The starting design was a helical minibinder of 89 residues, set against a bacterial four helix bundle protein.

Target sequence: MMQAKFEDLEIYQLAERLSDLVWDIVIKWDSFSRNTVGKQYVEAVDSVGSNISEGYGRGSFPDRSRFAKISRGSLFETVHWTKKSQRRNLLTDKEFNDIFEIIDILLPKLSSYINYLDENSKKKKSK

Starting binder sequence: MEDEELISDLIDLMIELGGLSDTEDTKKVIYKALEEEGMEEVIEKIKDIKNDEDLSEEEIAEDLKDLAEQVLANLYANNSEFAELFRSS

Predicted starting complex, target first:
């Protein structure tokens, strides 16, 4: 009852919404675009949620923080592919805006989560 | 002068990691946003990382990368001019 699952984390839910949105877009692209930009894009965005869940399973605050930082790096890579996809006319303006609506919330919350983990790493270490 | 160099190096790293245009206008927007959101605190964090005797050069580089991403995320959340730059750049 007191044990939270990583699926209950808002950042995980946002990451999975972002992954699903990117998937639904990329799957409609022509074969060349899917197998080049699309492959990298899906891998980057899927890594956001997978690294949150990996860190959560570790249990210790330092390990959680390490994986959450990897997740944030994957989110910046997702931003890279989002911008590149727009420049290559693979995203409509609506699709680009829909993606950034999620990133607008997820990026700050993920960074706050990392700060929380780092603060708790120091407290646990000092005890 | 050393503080100015530390911030300039972090801005360069932020530009790279954030996929931003490497222009003087971009650097000016970032610098202004740092002034508005707490440049002195960021400088202290850079110094803490670079002066940590227990960190290897590789660990220092990794920690500076993490700091740059943290600062990007904070500016994106809290500074509207920077947020516009980040999204459009």

All structures and binding outcomes here were predicted in silico, and none was measured.

Binder helix 4 lay across the target's helices, with E69 and L72 on target F76, A73 on target L107 and A77 on target P108. From helix 5, F86 reached target F76 and V79, and R87 reached target F100. Salt bridges joined binder E69 to target R72 and binder R87 to target D104, while binder G18 made a backbone hydrogen bond to target K83. Each mutant was built on the best design so far, called the template, and all mutated positions are the binder's.

## Mutant 1

The mutations were L to I at position 72, which rested on target F76, and A to K at position 83, a helix 5 site with no steady contact. Honestly, the mutant looked like a large improvement in the prediction, and it became the template. I72 stayed on target F76, and binder K83 formed a salt bridge with target D104. That charge pair plausibly helped, though neither mutation was tested alone.

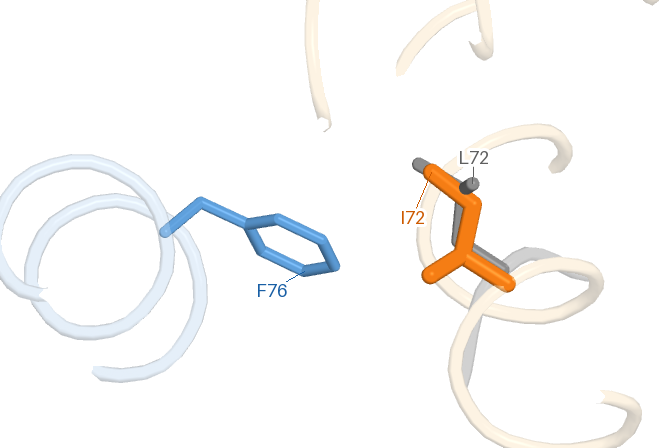
L to I at position 72 beside target F76, with the old side chain gray, the new one orange and the target blue. The close-ups each come from a single predicted structure, whose polar contacts are dashed; only those that persist from model to model count as bonds in the text.

## Mutant 2

G to S at position 19 changed a loop residue that only grazed target K83. The predicted effect on binding was positive, and the mutation was carried forward. S19 made a backbone hydrogen bond to that lysine, perhaps because serine, being less flexible than glycine, steadied the loop.

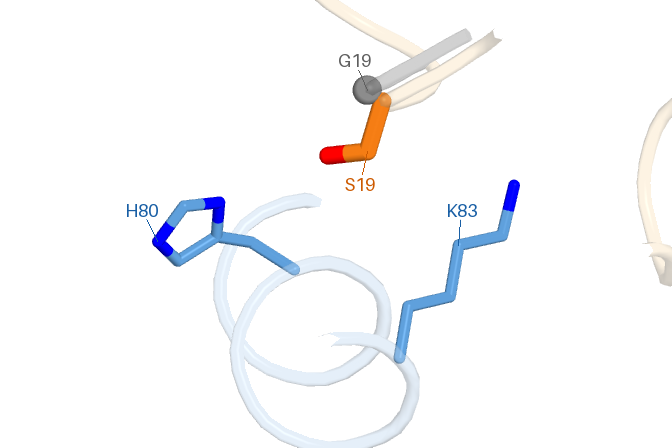
G to S at position 19, with target H80 and K83.

## Mutant 3

E to Q at position 69 came with K to E at position 83. The old residues formed salt bridges with target R72 and D104, respectively. Per the model, the pair probably lowered affinity sharply, and the template stood. No reliable pose emerged. Both bridges were presumably lost, and E83 may have repelled target D104.

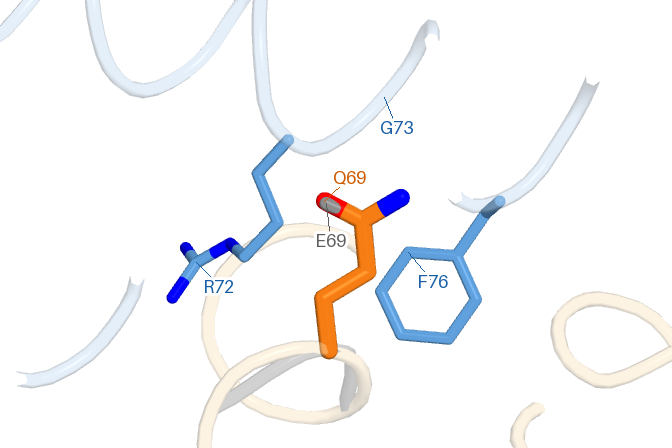
E to Q at position 69, laid onto the template's pose, with target R72, G73 and F76.

## Mutant 4

Y to K at position 76 was paired with R to M at position 87. Y76 hydrogen-bonded to target D104, while binder R87 bridged to the same aspartate and lay against target F100. The mutant was expected to bind far less avidly than the template and was dropped. It could not be placed with confidence, so the loss of two polar partners for target D104 was only a possible cause.

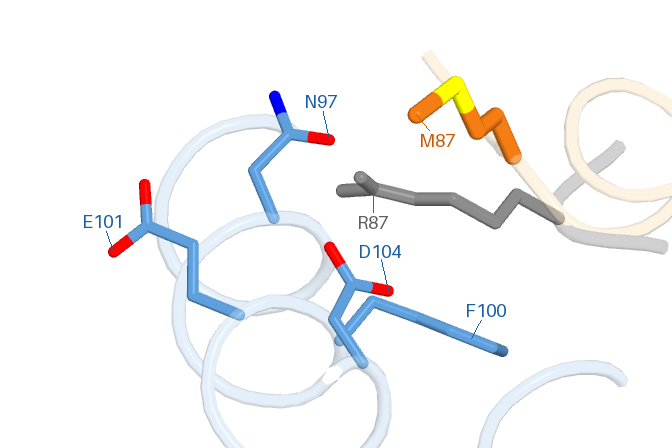
R to M at position 87, laid onto the template's pose, with target F100 and D104.

## Mutant 5

Helix 4 received Q to D at position 70 and Y to V at position 76, replacing residues hydrogen-bonded to target N115 and D104, respectively. The modelled mutant looked like an improvement and became the template. D70 bonded to both S111 and N115 of the target, and V76 sat against target D104 and P108. Elsewhere, D66 gained a salt bridge to target R72 and F86 reached target L107, although binder K83 lost its bridge. The two shorter side chains may have let the helix settle closer.

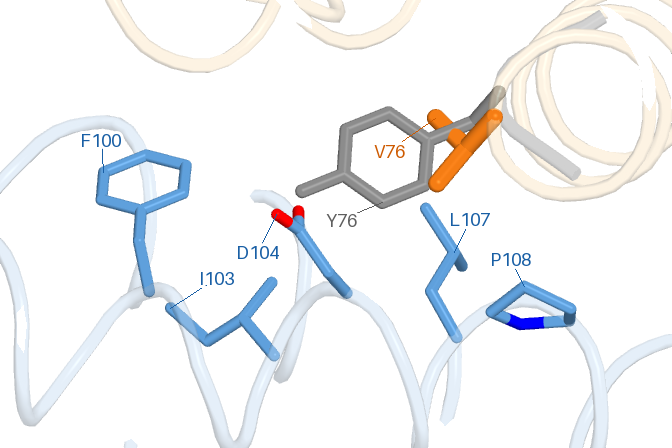
Y to V at position 76, with target D104, L107 and P108.

## Mutant 6

The mutations were L to Y at position 20, a loop residue skimming target K83, and I to L at position 72, on target F76. Their computed effect on binding was negative, and neither was kept. Both contacts persisted and F86 added target I103, so the contacts did not explain the decline.

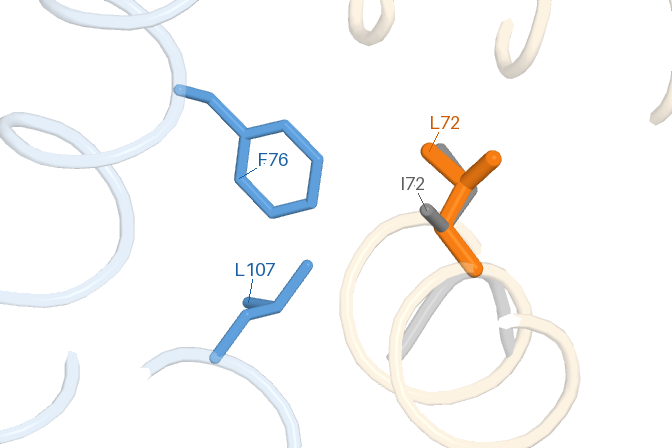
I to L at position 72, with target F76 and L107.

## Mutant 7

L to Y at position 17 altered a helix 1 residue that hardly reached target F76. Per the model, this probably did not alter affinity, and the template stood. Y17 remained peripheral. S19 picked up target H80 while G18 lost its bond to target K83, possibly an even trade.

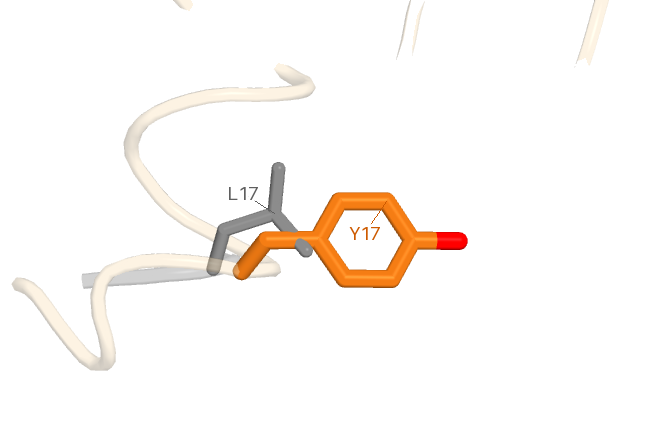
L to Y at position 17, with no target residue near enough to draw.

## Mutant 8

D to E at position 66 accompanied A to L at position 73. In helix 4, D66 engaged target K69 and R72, and A73 touched target L107. The mutant was predicted to bind far less avidly and was discarded. L73 touched target R72, F76, L107 and S111, but E66 scarcely reached its partners, and D70 exchanged its bonds to target S111 and N115 for a bridge to target R72. The bulkier leucine may have wedged the helix out of position.

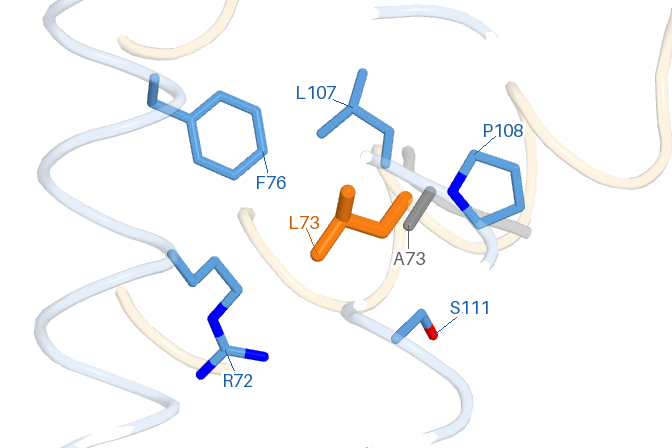
A to L at position 73, with target R72, F76, L107 and S111.

## Mutant 9

E to M at position 69 and R to F at position 87 replaced residues bridged to target R72 and D104, respectively. Honestly, the prediction looked like a wash, and the template stayed. M69 lay on target R72, G73 and F76, F87 held target F100, and binder K83 regained its bridge to target D104. Nonpolar packing and that restored pair may have offset the lost charges.

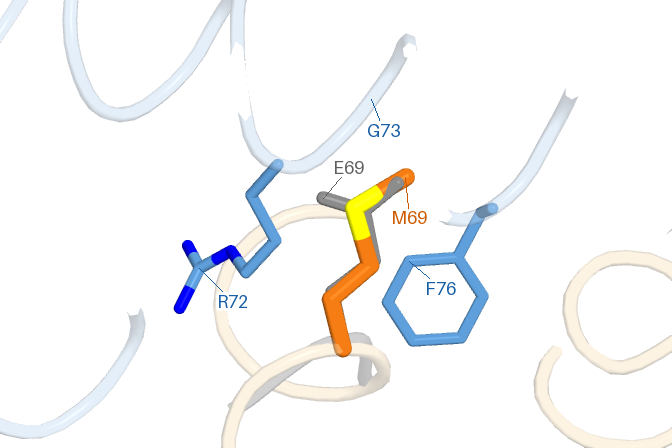
E to M at position 69, with target R72, G73 and F76.

## Mutant 10

L to W at position 20, at the fringe of target K83, was combined with A to L at position 73, against target L107. The predicted effect was strongly negative, and both were dropped. W20 stayed marginal, and S19 lost its bond to target K83. L73 again spread across the target while D70 lost its hydrogen bonds. The repetition pointed to crowding at position 73, although leucine was never tested alone there.

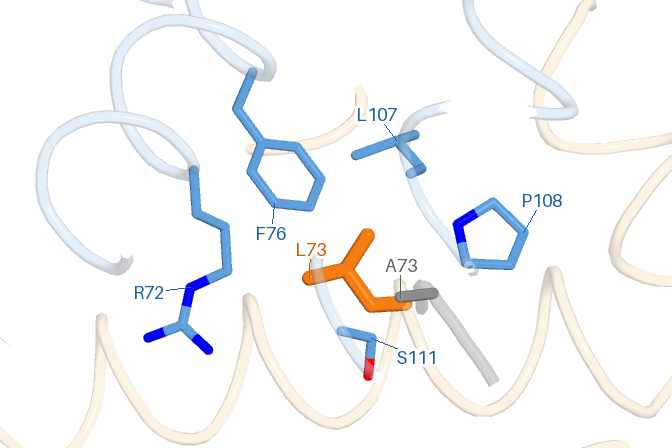
A to L at position 73, among target F76, L107, P108 and S111.

## Mutant 11

The mutations were E to M at position 69 and I to V at position 72. Both old residues touched target F76, and E69 also bridged to target R72. Per the model, affinity probably did not change, so the template remained. Both replacements still covered target F76, which seemed to accept a smaller branched neighbor.

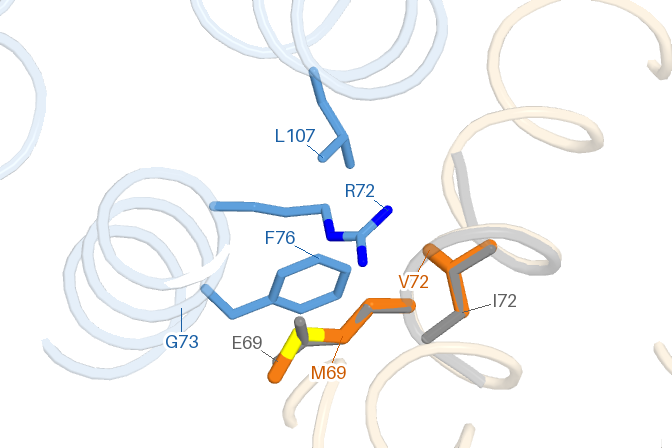
E to M at position 69 and I to V at position 72, with target R72, F76 and L107.

## Mutant 12

E to M at position 69 was made alone, replacing the glutamate on target R72 and F76. The mutant was expected to bind much as the template did and was not adopted. M69 kept both neighbors and added target G73, and binder R87 gained a hydrogen bond to target N97. These contacts apparently made up for the salt bridge.

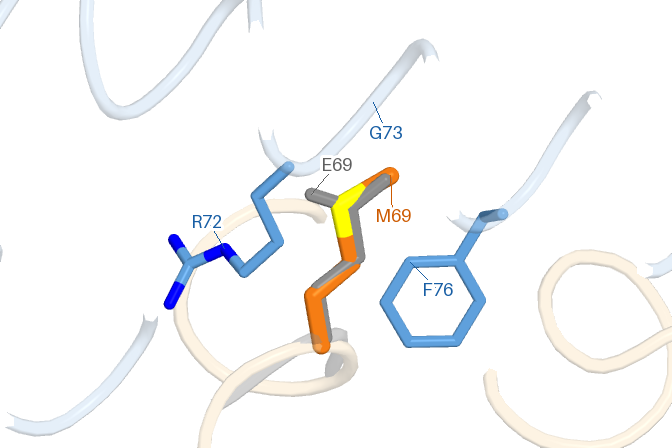
E to M at position 69, facing target R72, G73 and F76.

## Mutant 13

L to F at position 17 replaced the leucine that brushed target F76. The modelled mutant looked like a wash and was set aside. Like tyrosine, phenylalanine made little contact, suggesting that this site lay too far out for a ring to help.

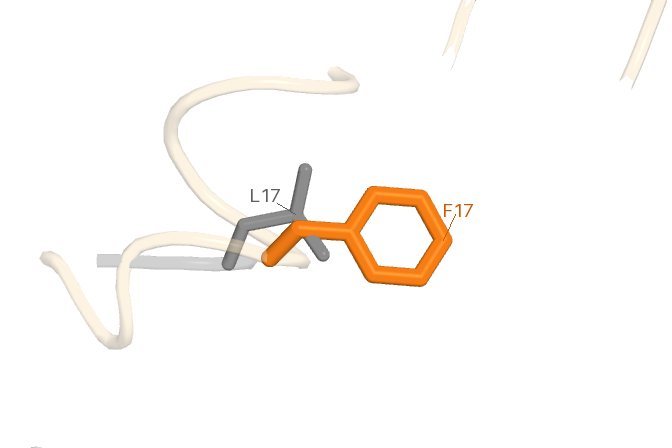
L to F at position 17, with no target residue within drawing range.

## Mutant 14

I to M at position 72 changed a residue seated on target F76. The computed effect on binding was neutral, and isoleucine stayed. M72 made the same contact, so branching did not appear essential there.

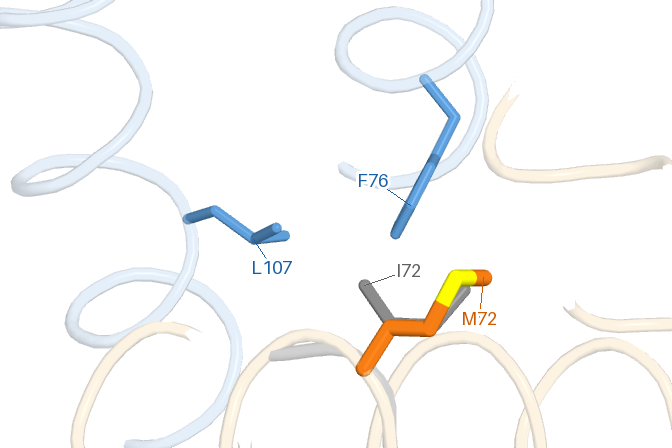
I to M at position 72, with target F76 and L107.

## Mutant 15

R to F at position 87 replaced the arginine that met target F100 and bridged to target D104. Per the model, this probably left affinity unchanged, and the template held. F87 leaned on both residues, while binder K83 took over the salt bridge and likely compensated.

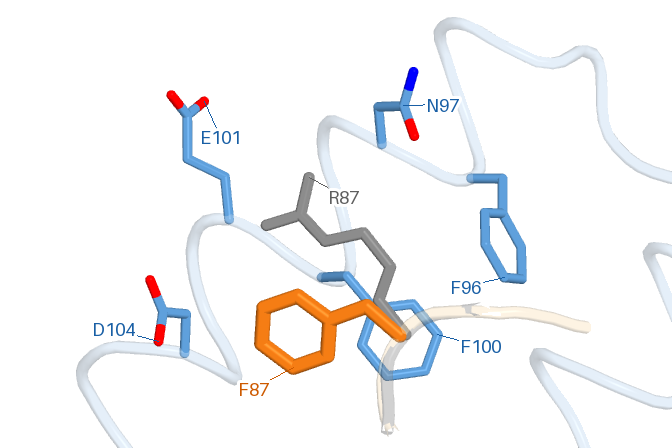
R to F at position 87, with target F96, F100 and D104.

## Mutant 16

E to M at position 69, on target R72 and F76, came with S to N at position 89, the terminal residue lightly touching target K83 and R87. The mutant was predicted to bind about as avidly as the template and was not kept. M69 again added target G73, and N89 hydrogen-bonded to target Q86, R87 and the K83 backbone. Bonds at an exposed chain end may have gained little over bonds to water.

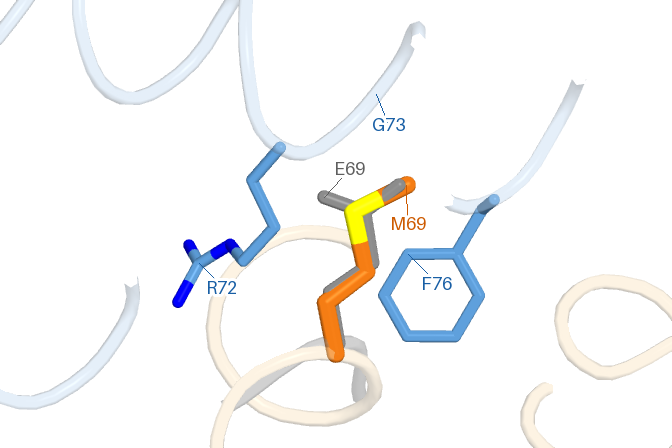
E to M at position 69, beside target R72, G73 and F76.

## Mutant 17

D to K at position 66 was paired with S to W at position 89. D66 met target K69 and R72, and S89 grazed target K83 and R87. Honestly, this looked like a wash in the model, and the template stood. K66 kept only target K69, while W89 rested on target K83, Q86, R87 and F96. A loss and a gain may have cancelled, or neither mattered much.

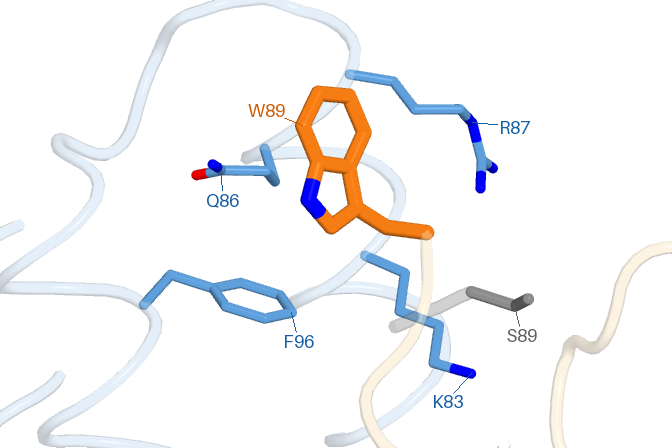
S to W at position 89, with target K83, Q86, R87 and F96.

## Mutant 18

The mutations were S to Y at position 19, which bonded to target K83, and A to G at position 73, which touched target L107. The predicted effect was negative, and neither was retained. Y19 reached target F76, but positions 18 and 19 both lost their bonds to target K83, and binder G73 made only faint contact. The released loop, poorer packing or glycine's low helix propensity could each have contributed.

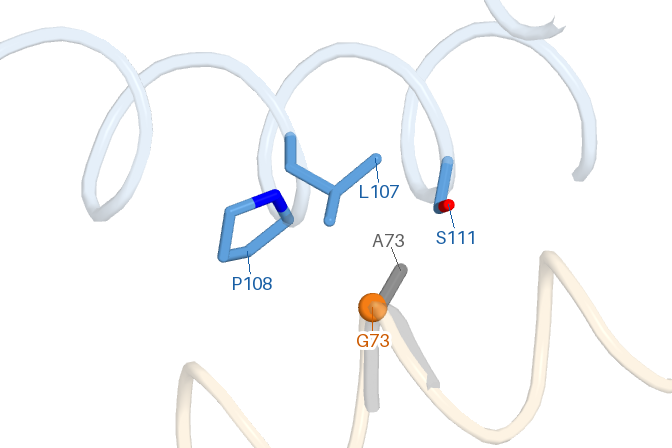
A to G at position 73, with target L107, P108 and S111.

## Mutant 19

D to A at position 66 and E to F at position 69 replaced the two acids bridged to target R72. Per the model, the pair probably lowered affinity, and the template stayed. F69 still lay on target R72 and F76, but A66 hardly reached the arginine. Removing either acid had been tolerated in other mutants, so leaving target R72 with neither was a likely cause.

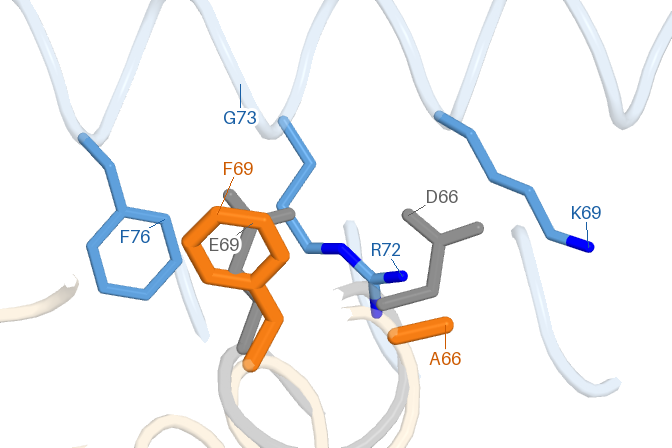
D to A at position 66 and E to F at position 69, with target K69, R72 and F76.

## The resulting design

Mutant 5 was the best overall and was predicted to bind far better than the start. It carried G to S at position 19, Q to D at position 70, L to I at position 72, Y to V at position 76 and A to K at position 83.

Final binder sequence: MEDEELISDLIDLMIELGSLSDTEDTKKVIYKALEEEGMEEVIEKIKDIKNDEDLSEEEIAEDLKDLAEDVIANLVANNSEFKELFRSS

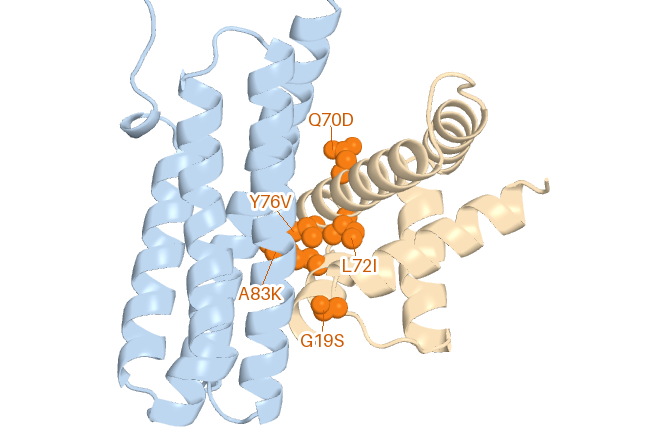
The final complex, with the target pale blue, the binder pale orange and side chains that differ from the start as orange spheres.

The predictions favored nonpolar cover for target F76, L107 and P108, supplied by binder I72, A73, V76, A77 and F86. Position 72 also accepted methionine or valine. Position 73 appeared to need alanine, since mutants with leucine or glycine fared worse, though each carried a second mutation.

Around that core, the predictions favored serine at position 19 near target K83, aspartate at 70 facing target S111 and N115, at least one acid at 66 or 69 for target R72, and a basic residue at 83 or 87 for target D104. Larger side chains at 17 and 89 brought no evident gain. The changes to avoid appeared to be bulk at 73, an acid at 83 and removal of both acids beside target R72.